Reworking an antibody Fv against the phage regulator AlpA

Target, the phage transcriptional regulator AlpA from Methylocella (possibly one domain of it): MSSPSAKTIAPLLDEVAVAALLGVSRACLRQWRVKGGGPEYVSVGRCVRYRESGVEAWLDARTRASTSQELRQ
Starting antibody Fv, VH then VL: VH: EVQLQQSGPELVKPGASVKISCKASGYTSTLLFINWVKQSHGKNLEWIGLIITKFGTTRYNQKFKGKATLTVDKSSRTAYMELLSLTSEDSAVYYCARYDGGSSGFSVWGAGTTVTVSS VL: DIQMTQTTSSLSASLGDRVTISCRASQDVEDYLHWYQQKPDGTVNLLIFYASNLSSGVPSRFSGSGSGTDYSLTISNLEQEDIATYFCQQSADLPPTFGGGTKLEIK

This is the structural model for those sequences.
Amino acid sequence: MSSPSAKTIAPLLDEVAVAALLGVSRACLRQWRVKGGGPEYVSVGRCVRYRESGVEAWLDARTRASTSQELRQ
Amino acid sequence: EVQLQQSGPELVKPGASVKISCKASGYTSTLLFINWVKQSHGKNLEWIGLIITKFGTTRYNQKFKGKATLTVDKSSRTAYMELLSLTSEDSAVYYCARYDGGSSGFSVWGAGTTVTVSS
Amino acid sequence: DIQMTQTTSSLSASLGDRVTISCRASQDVEDYLHWYQQKPDGTVNLLIFYASNLSSGVPSRFSGSGSGTDYSLTISNLEQEDIATYFCQQSADLPPTFGGGTKLEIK
Repeated sequence: MSSPSAKTIAPLLDEVAVAALLGVSRACLRQWRVKGGGPEYVSVGRCVRYRESGVEAWLDARTRASTSQELRQ
Repeated sequence: EVQLQQSGPELVKPGASVKISCKASGYTSTLLFINWVKQSHGKNLEWIGLIITKFGTTRYNQKFKGKATLTVDKSSRTAYMELLSLTSEDSAVYYCARYDGGSSGFSVWGAGTTVTVSS
Repeated sequence: DIQMTQTTSSLSASLGDRVTISCRASQDVEDYLHWYQQKPDGTVNLLIFYASNLSSGVPSRFSGSGSGTDYSLTISNLEQEDIATYFCQQSADLPPTFGGGTKLEIK
């Protein structure tokens, strides 16, 4: 499985990259895909891929939840 | 033409610290996964850890926690590894390597930095 | 940690030969298995990623195969430039781990 070209669009991240970025196991990512609560993903055949922007948005949402008492939004 | 340029060889005394660098060039993305790998006597390769340049996020092999510290200067796209409390067991060649996030292989490697700890 | 084993530590072959280098993982690595070439001067290149995909610029005489716990790198029609040490590496689980390497010499 090869990555798509990244010339004009950021490449999709595999499970390994996302696990490293978030500091979780690939098993944790799989469990989130089953139960919900993790970053948005796309299925490309049997492969799961994540957009960098989707992971960032998910992380931003969780960061705001952990500090939300400062802003009450 | 992606490249990783590593700092030159280091000869240091036991107990000292050393900081080596890995500068990324030829990239258009700010999201780089810079990995560090130790090679002892041209044999065993051991993963030390990684740093994600956009966020400064680090992940360490448990074996190297307390020995290695990874940092990044985002503006110069330069990653650093500091090795603390050096002993002869730290004498090795240290590589930085880029992992592109989509292939899970280390697609680009630096030339290596030799660290020699001599009493 | 996932242990990676390359049982052959050194290998001697002739120009034009076909050689196969084996790599075994202590558990299923789900094709998150990569092959690297380290030249005598220390230069490291990615040859094969994700078990069987040829990295950009790598000659087609290199190929990867296998699944689960058992993987192989095959080099057809050996050339002088293939003198190197070959390492397998898994990235299925942290920490990523490497095999002990197989040193290839041309006799």

Every structure and every verdict on binding below was computed, and none was measured. Residues are numbered sequentially along each chain. "The reference" is the best design so far, and each new design was built from it.

The starting antibody was modelled on a mostly helical face of the target. Target V16, A17, A20 and L21 gave it a nonpolar strip, with acidic D14 in a loop at one edge. Helical E52 and E56 added more negative charge, and R26 supplied a positive one. VH covered the strip and the acids: F33 lay on A17, I52 and F55 on L21, Y99 on V16 and A17, while K54 formed salt bridges with E52 and E56. VL worked around R26, through a salt bridge from E30 and contact from Y32.

The first design combined VH R59D in CDR-H2 with VL Y50I in CDR-L2. The R59 side chain had hydrogen-bonded to the backbone of target A20, while Y50 had no steady contact. The variant was predicted to associate far less readily than the reference, which stayed in place. The model did not place the new side chains reliably, so their contacts are unknown. Swapping a long basic side chain for a short acidic one probably cost the A20 bond.

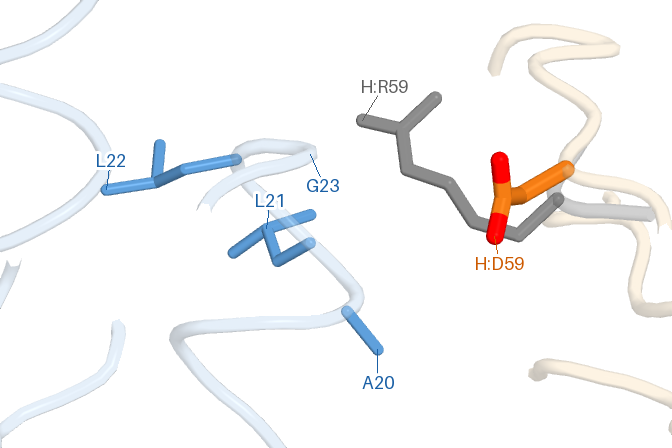
Close-up of VH R59D laid onto the earlier design's pose, near target A20, L21, L22 and G23, with the old side chain gray, the new one orange and the target blue. Throughout, dashed lines are the polar contacts of just the one model drawn; the text follows the consensus of the predictions, so the two can differ.

Next came VH L31F in CDR-H1, VH L50P in CDR-H2 and VL Y32M in CDR-L1. L31 had packed against target E52, L50 had only grazed A20, and Y32 had covered V16 and R26. With L31F/L50P/Y32M in place, predicted binding was much weaker than for the reference, which was kept. No dependable pose came out, so the contacts cannot say which change did the harm. Proline's rigidity may have disturbed CDR-H2.

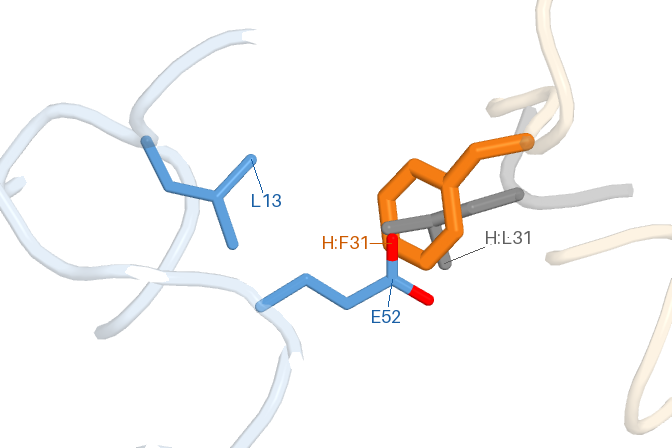
Close-up of VH L31F laid onto the earlier design's pose, near target L13 and E52.

Another design carried VH F55Y in CDR-H2, VH S103T in CDR-H3 and VL Y32F in CDR-L1. F55 had packed on target L21, S103 had brushed D14, and Y32 had rested on V16 and R26. It seems from the modelling that the F55Y/S103T/Y32F variant binds the target more strongly than the reference, so it became the new reference. Y55 stayed on L21 and added a hydrogen bond to E56. F32 kept both of its contacts, and T103 had none that held. The new hydroxyl beside an acid is a likely contributor, though the three changes were not separated.

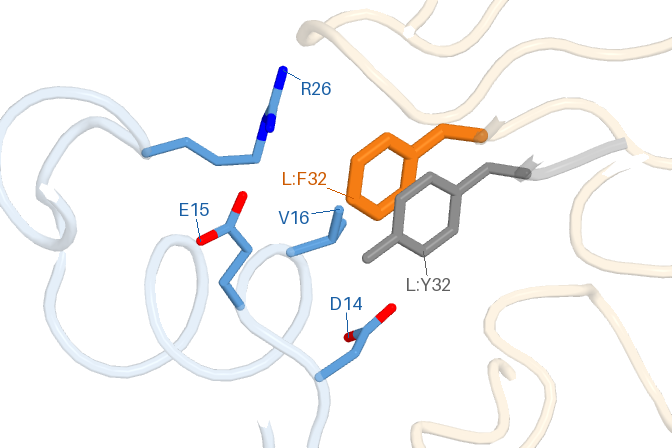
Close-up of VL Y32F, near target D14, E15, V16 and R26.

Two CDR-H3 changes followed, VH Y99M and VH G101I. In the reference, Y99 hydrogen-bonded to target D14 and packed against D14, V16 and A17, while G101 paired backbone to backbone with D14. Y99M/G101I is likely, by prediction, beneficial for binding relative to the reference, and it was carried forward. M99 gave up D14 but held V16 and A17. I101 kept the backbone pairing and reached L13. The pose shifted: the VH R59 side chain also bonded to the L21 backbone and VL S91 met V16, while VH G102 lost a backbone pairing with L12. More nonpolar cover probably suited this patch, but the pair cannot be divided.

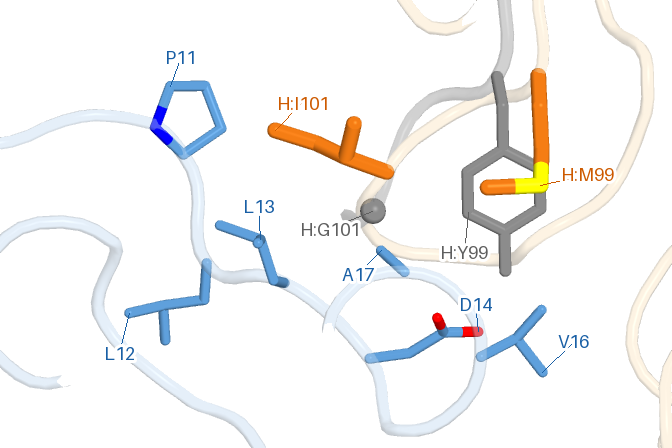
Close-up of VH G101I and Y99M, near target P11, L12, L13, D14, V16 and A17.

The design after that joined VH Y55G in CDR-H2, VH S104A in CDR-H3 and VL D31N in CDR-L1. Y55 had packed on target L21 and hydrogen-bonded to E52 and E56. S104 had bonded to D14 through both backbone and side chain while touching V16, and D31 had formed a salt bridge with R46. The variant was predicted to associate far less readily than the reference, which was retained. The new contacts could not be modelled with confidence. Glycine has no side chain with which to replace what Y55 did, which may explain part of the loss.

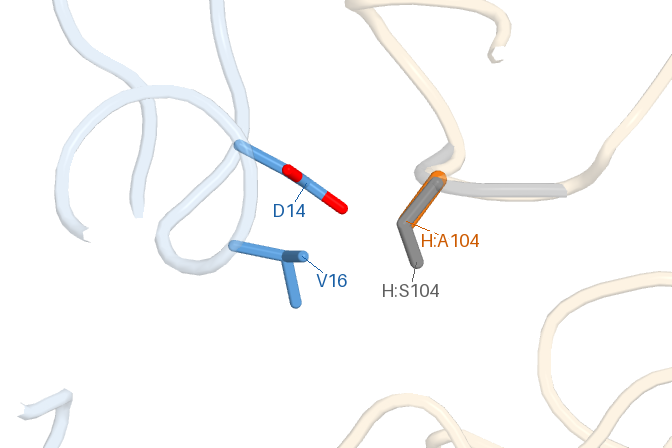
Close-up of VH S104A laid onto the earlier design's pose, near target D14 and V16.

VH T30D in CDR-H1, VH T57V in CDR-H2 and VL D31G in CDR-L1 were then combined. Neither threonine had a steady contact, and D31 still held its salt bridge with target R46. With T30D/T57V/D31G in place, predicted binding was stronger than for the reference, and this design took over that role. D30 touched nothing steadily, V57 made slight contact with A20 and L21, and G31 lost the salt bridge. Nonpolar V57 suits its neighbors, but the contacts as a whole do not account for the gain.

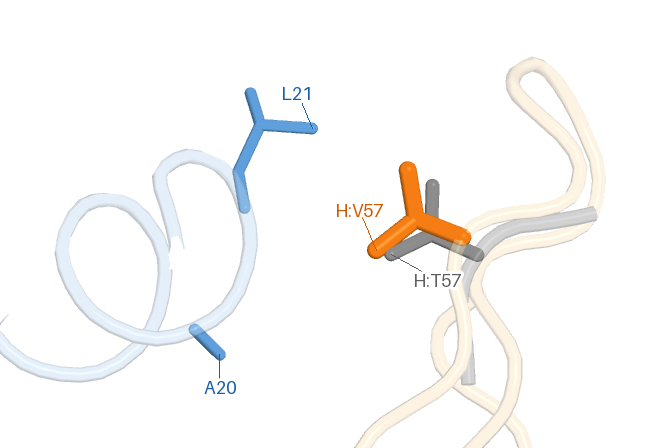
Close-up of VH T57V, near target A20 and L21.

A further design held VH L31F in CDR-H1, VH L50F in CDR-H2 and VH S104H in CDR-H3. L31 had packed on target E52, L50 had only skimmed A20, and S104 had made its two hydrogen bonds to D14 and rested on V16. It seems from the modelling that the L31F/L50F/S104H variant binds the target much less strongly than the reference, which therefore stood. Its pose was too uncertain to read. Three larger, ring-bearing side chains may have been hard to accommodate.

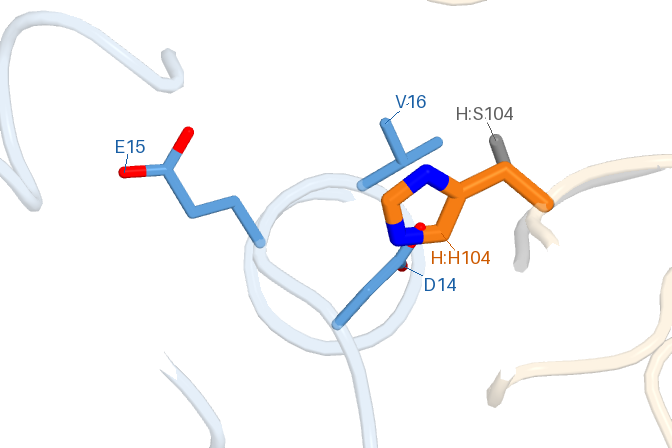
Close-up of VH S104H laid onto the earlier design's pose, near target D14, E15 and V16.

VH Y55N in CDR-H2 and VH S104A in CDR-H3 were paired with VL Y50M in CDR-L2. Y55 had covered target L21 and bonded to E52 and E56, S104 had bonded twice to D14 and touched V16, and Y50 had by now also bonded to D14. Y55N/S104A/Y50M is likely, by prediction, strongly detrimental to binding relative to the reference, which was kept. N55 only skimmed L21, A104 kept just V16, and M50 had no steady contact. VH R59 lost its bond to the L21 backbone and VL S91 left V16, while VH F33 gained A20 and VH I101 gained P11 and A17. The added nonpolar contact probably did not repay the lost hydrogen bonds to acidic residues.

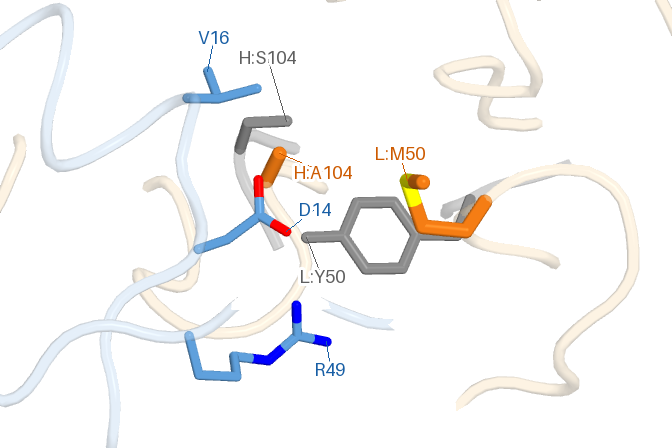
Close-up of VH S104A and VL Y50M, near target D14, V16 and R49.

VH F33I in CDR-H1, VH S104A in CDR-H3 and VL S91T in CDR-L3 were tried together. F33 had packed on target A17, S104 had held D14 and V16, and S91 had rested on V16. The variant was predicted to associate far less readily than the reference, which remained. I33 still met A17 and A104 still met V16, but both S104 bonds to D14 were gone, T91 merely grazed V16, and VH M99 lost A17. Losing polar contact with D14 is the likeliest single cost.

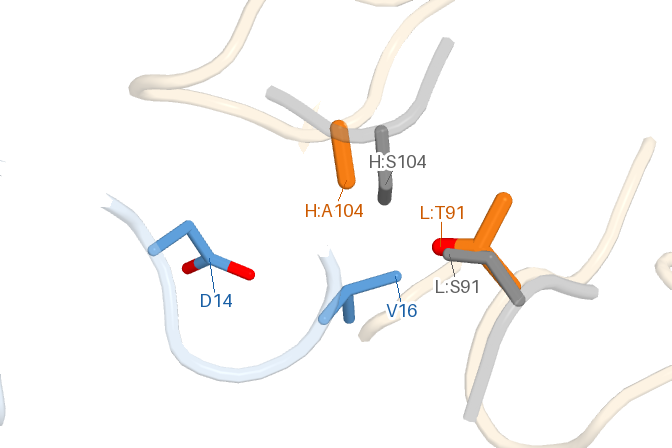
Close-up of VH S104A and VL S91T, near target D14 and V16.

The following design contained VH L31M in CDR-H1 with VL S91D and A92S in CDR-L3. L31 had packed on target E52, S91 on V16, and A92 had bonded to R26 through its backbone. With L31M/S91D/A92S in place, predicted binding was weaker than for the reference, which was retained. Yet M31 held E52 and added L13, D91 stayed on V16, and S92 kept the backbone bond and added one from its side chain. These contacts do not explain the result.

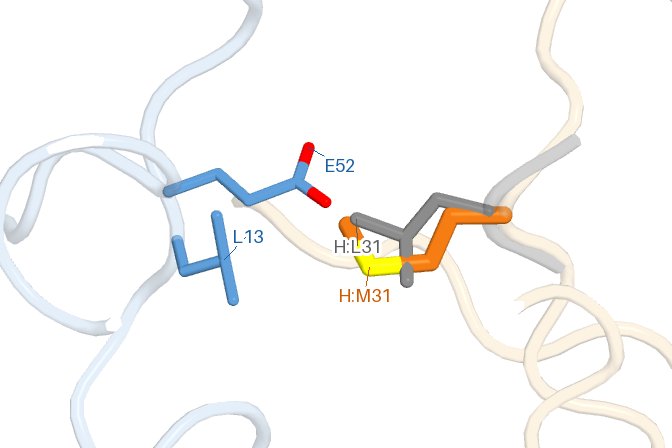
Close-up of VH L31M, near target L13 and E52.

VH V57M in CDR-H2, VH M99V in CDR-H3 and VL A92D in CDR-L3 came next. V57 had lightly touched target A20 and L21, M99 had packed on V16 and A17, and A92 had held R26 by its backbone. It seems from the modelling that the V57M/M99V/A92D variant binds the target much less strongly than the reference, which was not replaced. The contacts could not be resolved. Valine is shorter than methionine, so cover over V16 and A17 may have shrunk.

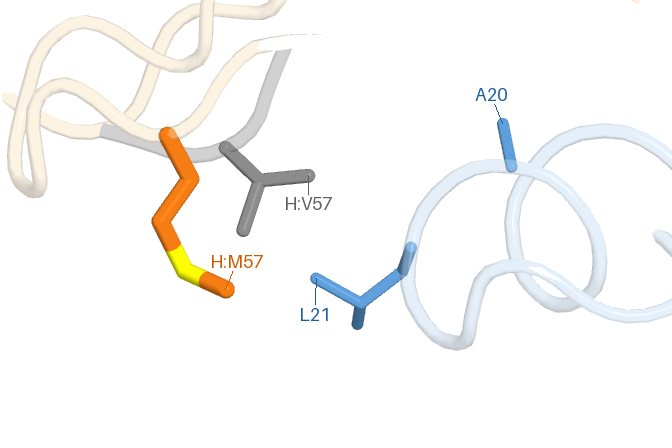
Close-up of VH V57M laid onto the earlier design's pose, near target A20 and L21.

Two CDR-H1 changes were then paired, VH L31N and VH F33Y. L31 had packed on target E52 and F33 on A17. L31N/F33Y is likely, by prediction, neutral for binding relative to the reference, which was kept. N31 exchanged packing for a hydrogen bond to E52, while Y33 stayed on A17 and its side chain bonded to the A17 backbone. Both polar groups found partners, but apparently without net benefit.

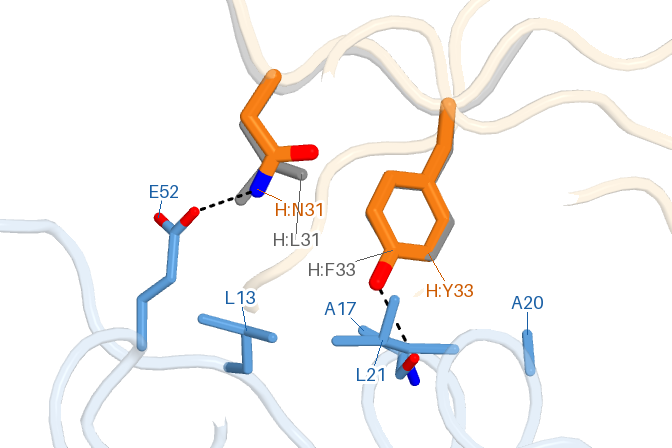
Close-up of VH F33Y and L31N, near target L13, A17, A20, L21 and E52.

VH K54N in CDR-H2 was combined with VL F32W in CDR-L1. K54 had formed salt bridges with target E52 and E56, and F32 had packed on V16 and R26. The variant was predicted to associate less readily than the reference, which held its place. N54 barely reached E52. W32 turned to D14, E15 and V16, leaving R26. VL Y50 lost D14 and VL S91 lost V16, while VH I101 gained P11 and A17 and the T103 backbone bonded to D14. Uncharged asparagine cannot replace lysine's salt bridges, a probable part of the cost.

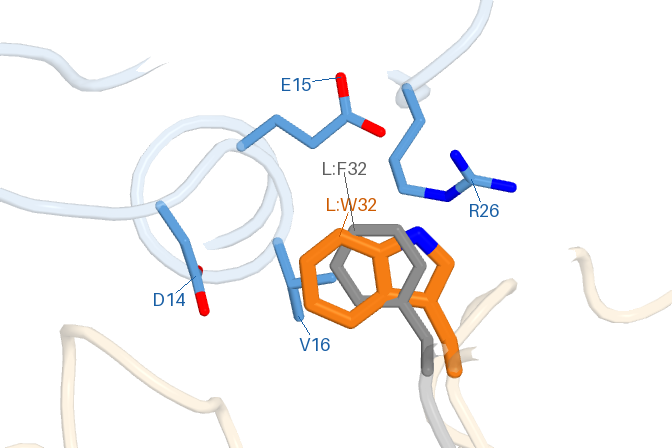
Close-up of VL F32W, near target D14, E15, V16 and R26.

Three VL changes were grouped, Y50F in CDR-L2 with S91N and A92I in CDR-L3. Y50 had bonded to target D14, S91 had packed on V16, and A92 had bonded to R26 by its backbone. With Y50F/S91N/A92I in place, predicted binding was weaker than for the reference, which was kept. F50 had no steady contact, N91 only grazed V16, and I92 packed on R26 in place of the backbone bond. The VH S104 side chain also lost its bond to D14. Phenylalanine lacks the hydroxyl that tyrosine could offer D14, which probably mattered.

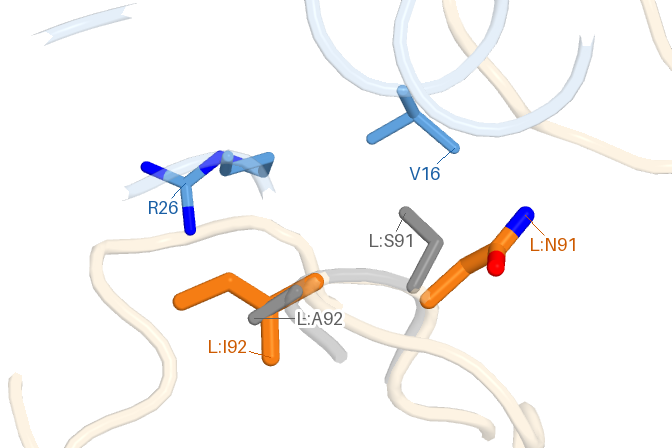
Close-up of VL A92I and S91N, near target V16 and R26.

VL F32D in CDR-L1 was joined with VL Y50M in CDR-L2. F32 had covered target V16 and R26, and Y50 had bonded to D14. It seems from the modelling that the F32D/Y50M variant binds the target less strongly than the reference, which was left unchanged. D32 formed a salt bridge with R26, but VL E30 lost its own, and M50 had no steady contact. VL S91 exchanged V16 for a backbone bond to R26, and VH I101 gained A17. One salt bridge replacing another, with nonpolar cover lost, plausibly left a deficit.

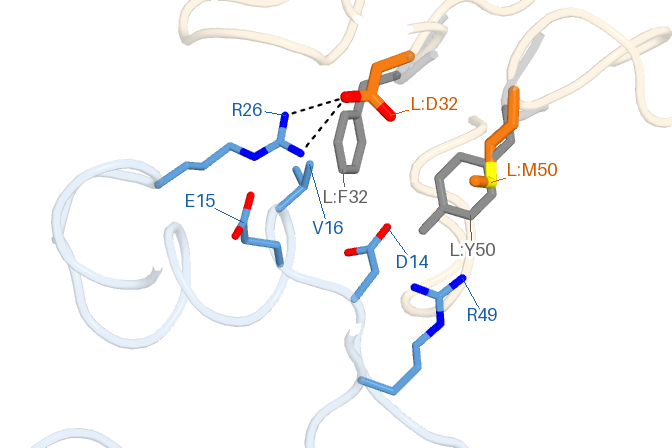
Close-up of VL F32D and Y50M, near target D14, E15, V16, R26 and R49.

The overall best was therefore the design with VH T30D, F55Y, T57V, Y99M, G101I and S103T and VL D31G and Y32F. It was predicted to bind far better than the starting antibody, though its modelled interface deserves only moderate confidence.

Final design, VH then VL: VH: EVQLQQSGPELVKPGASVKISCKASGYTSDLLFINWVKQSHGKNLEWIGLIITKYGVTRYNQKFKGKATLTVDKSSRTAYMELLSLTSEDSAVYYCARMDIGTSGFSVWGAGTTVTVSS VL: DIQMTQTTSSLSASLGDRVTISCRASQDVEGFLHWYQQKPDGTVNLLIFYASNLSSGVPSRFSGSGSGTDYSLTISNLEQEDIATYFCQQSADLPPTFGGGTKLEIK

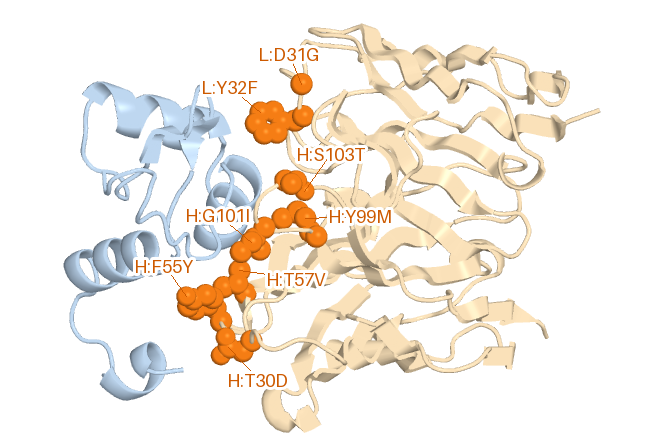
The whole final complex, with the target pale blue, the binder pale orange and the side chains that differ from the start shown as orange spheres.

For this target, the predictions favor a VH that pairs nonpolar cover with groups that answer the acids. Position 99 seems to want a long nonpolar side chain over target V16 and A17, and isoleucine at 101 can add L13. Position 55 favors tyrosine, which combines contact with L21 and hydrogen bonds to E52 and E56; glycine and asparagine there both appeared in much weaker designs. Lysine at 54 suits the same two acids. Serine at 104 looks worth keeping for D14, since every design that replaced it fell far behind, although never as the only change. R59 is best left basic, on the evidence of one paired change.

On VL, position 32 favors an aromatic ring of modest size over V16 and R26. Phenylalanine served there, while methionine, tryptophan and aspartate all came in weaker designs. Tyrosine at 50 is favored for its bond to D14, and E30 for its charge facing R26. Small S91 and A92 are safest unchanged, though the contacts do not fully show why. VH position 31 tolerated asparagine alongside F33Y, but phenylalanine appeared only in much weaker designs. The predictions advise against removing polar partners from D14, E52 and E56, and against bulk or proline at VH position 50. Most changes were tested in groups, so these preferences are best checked one at a time.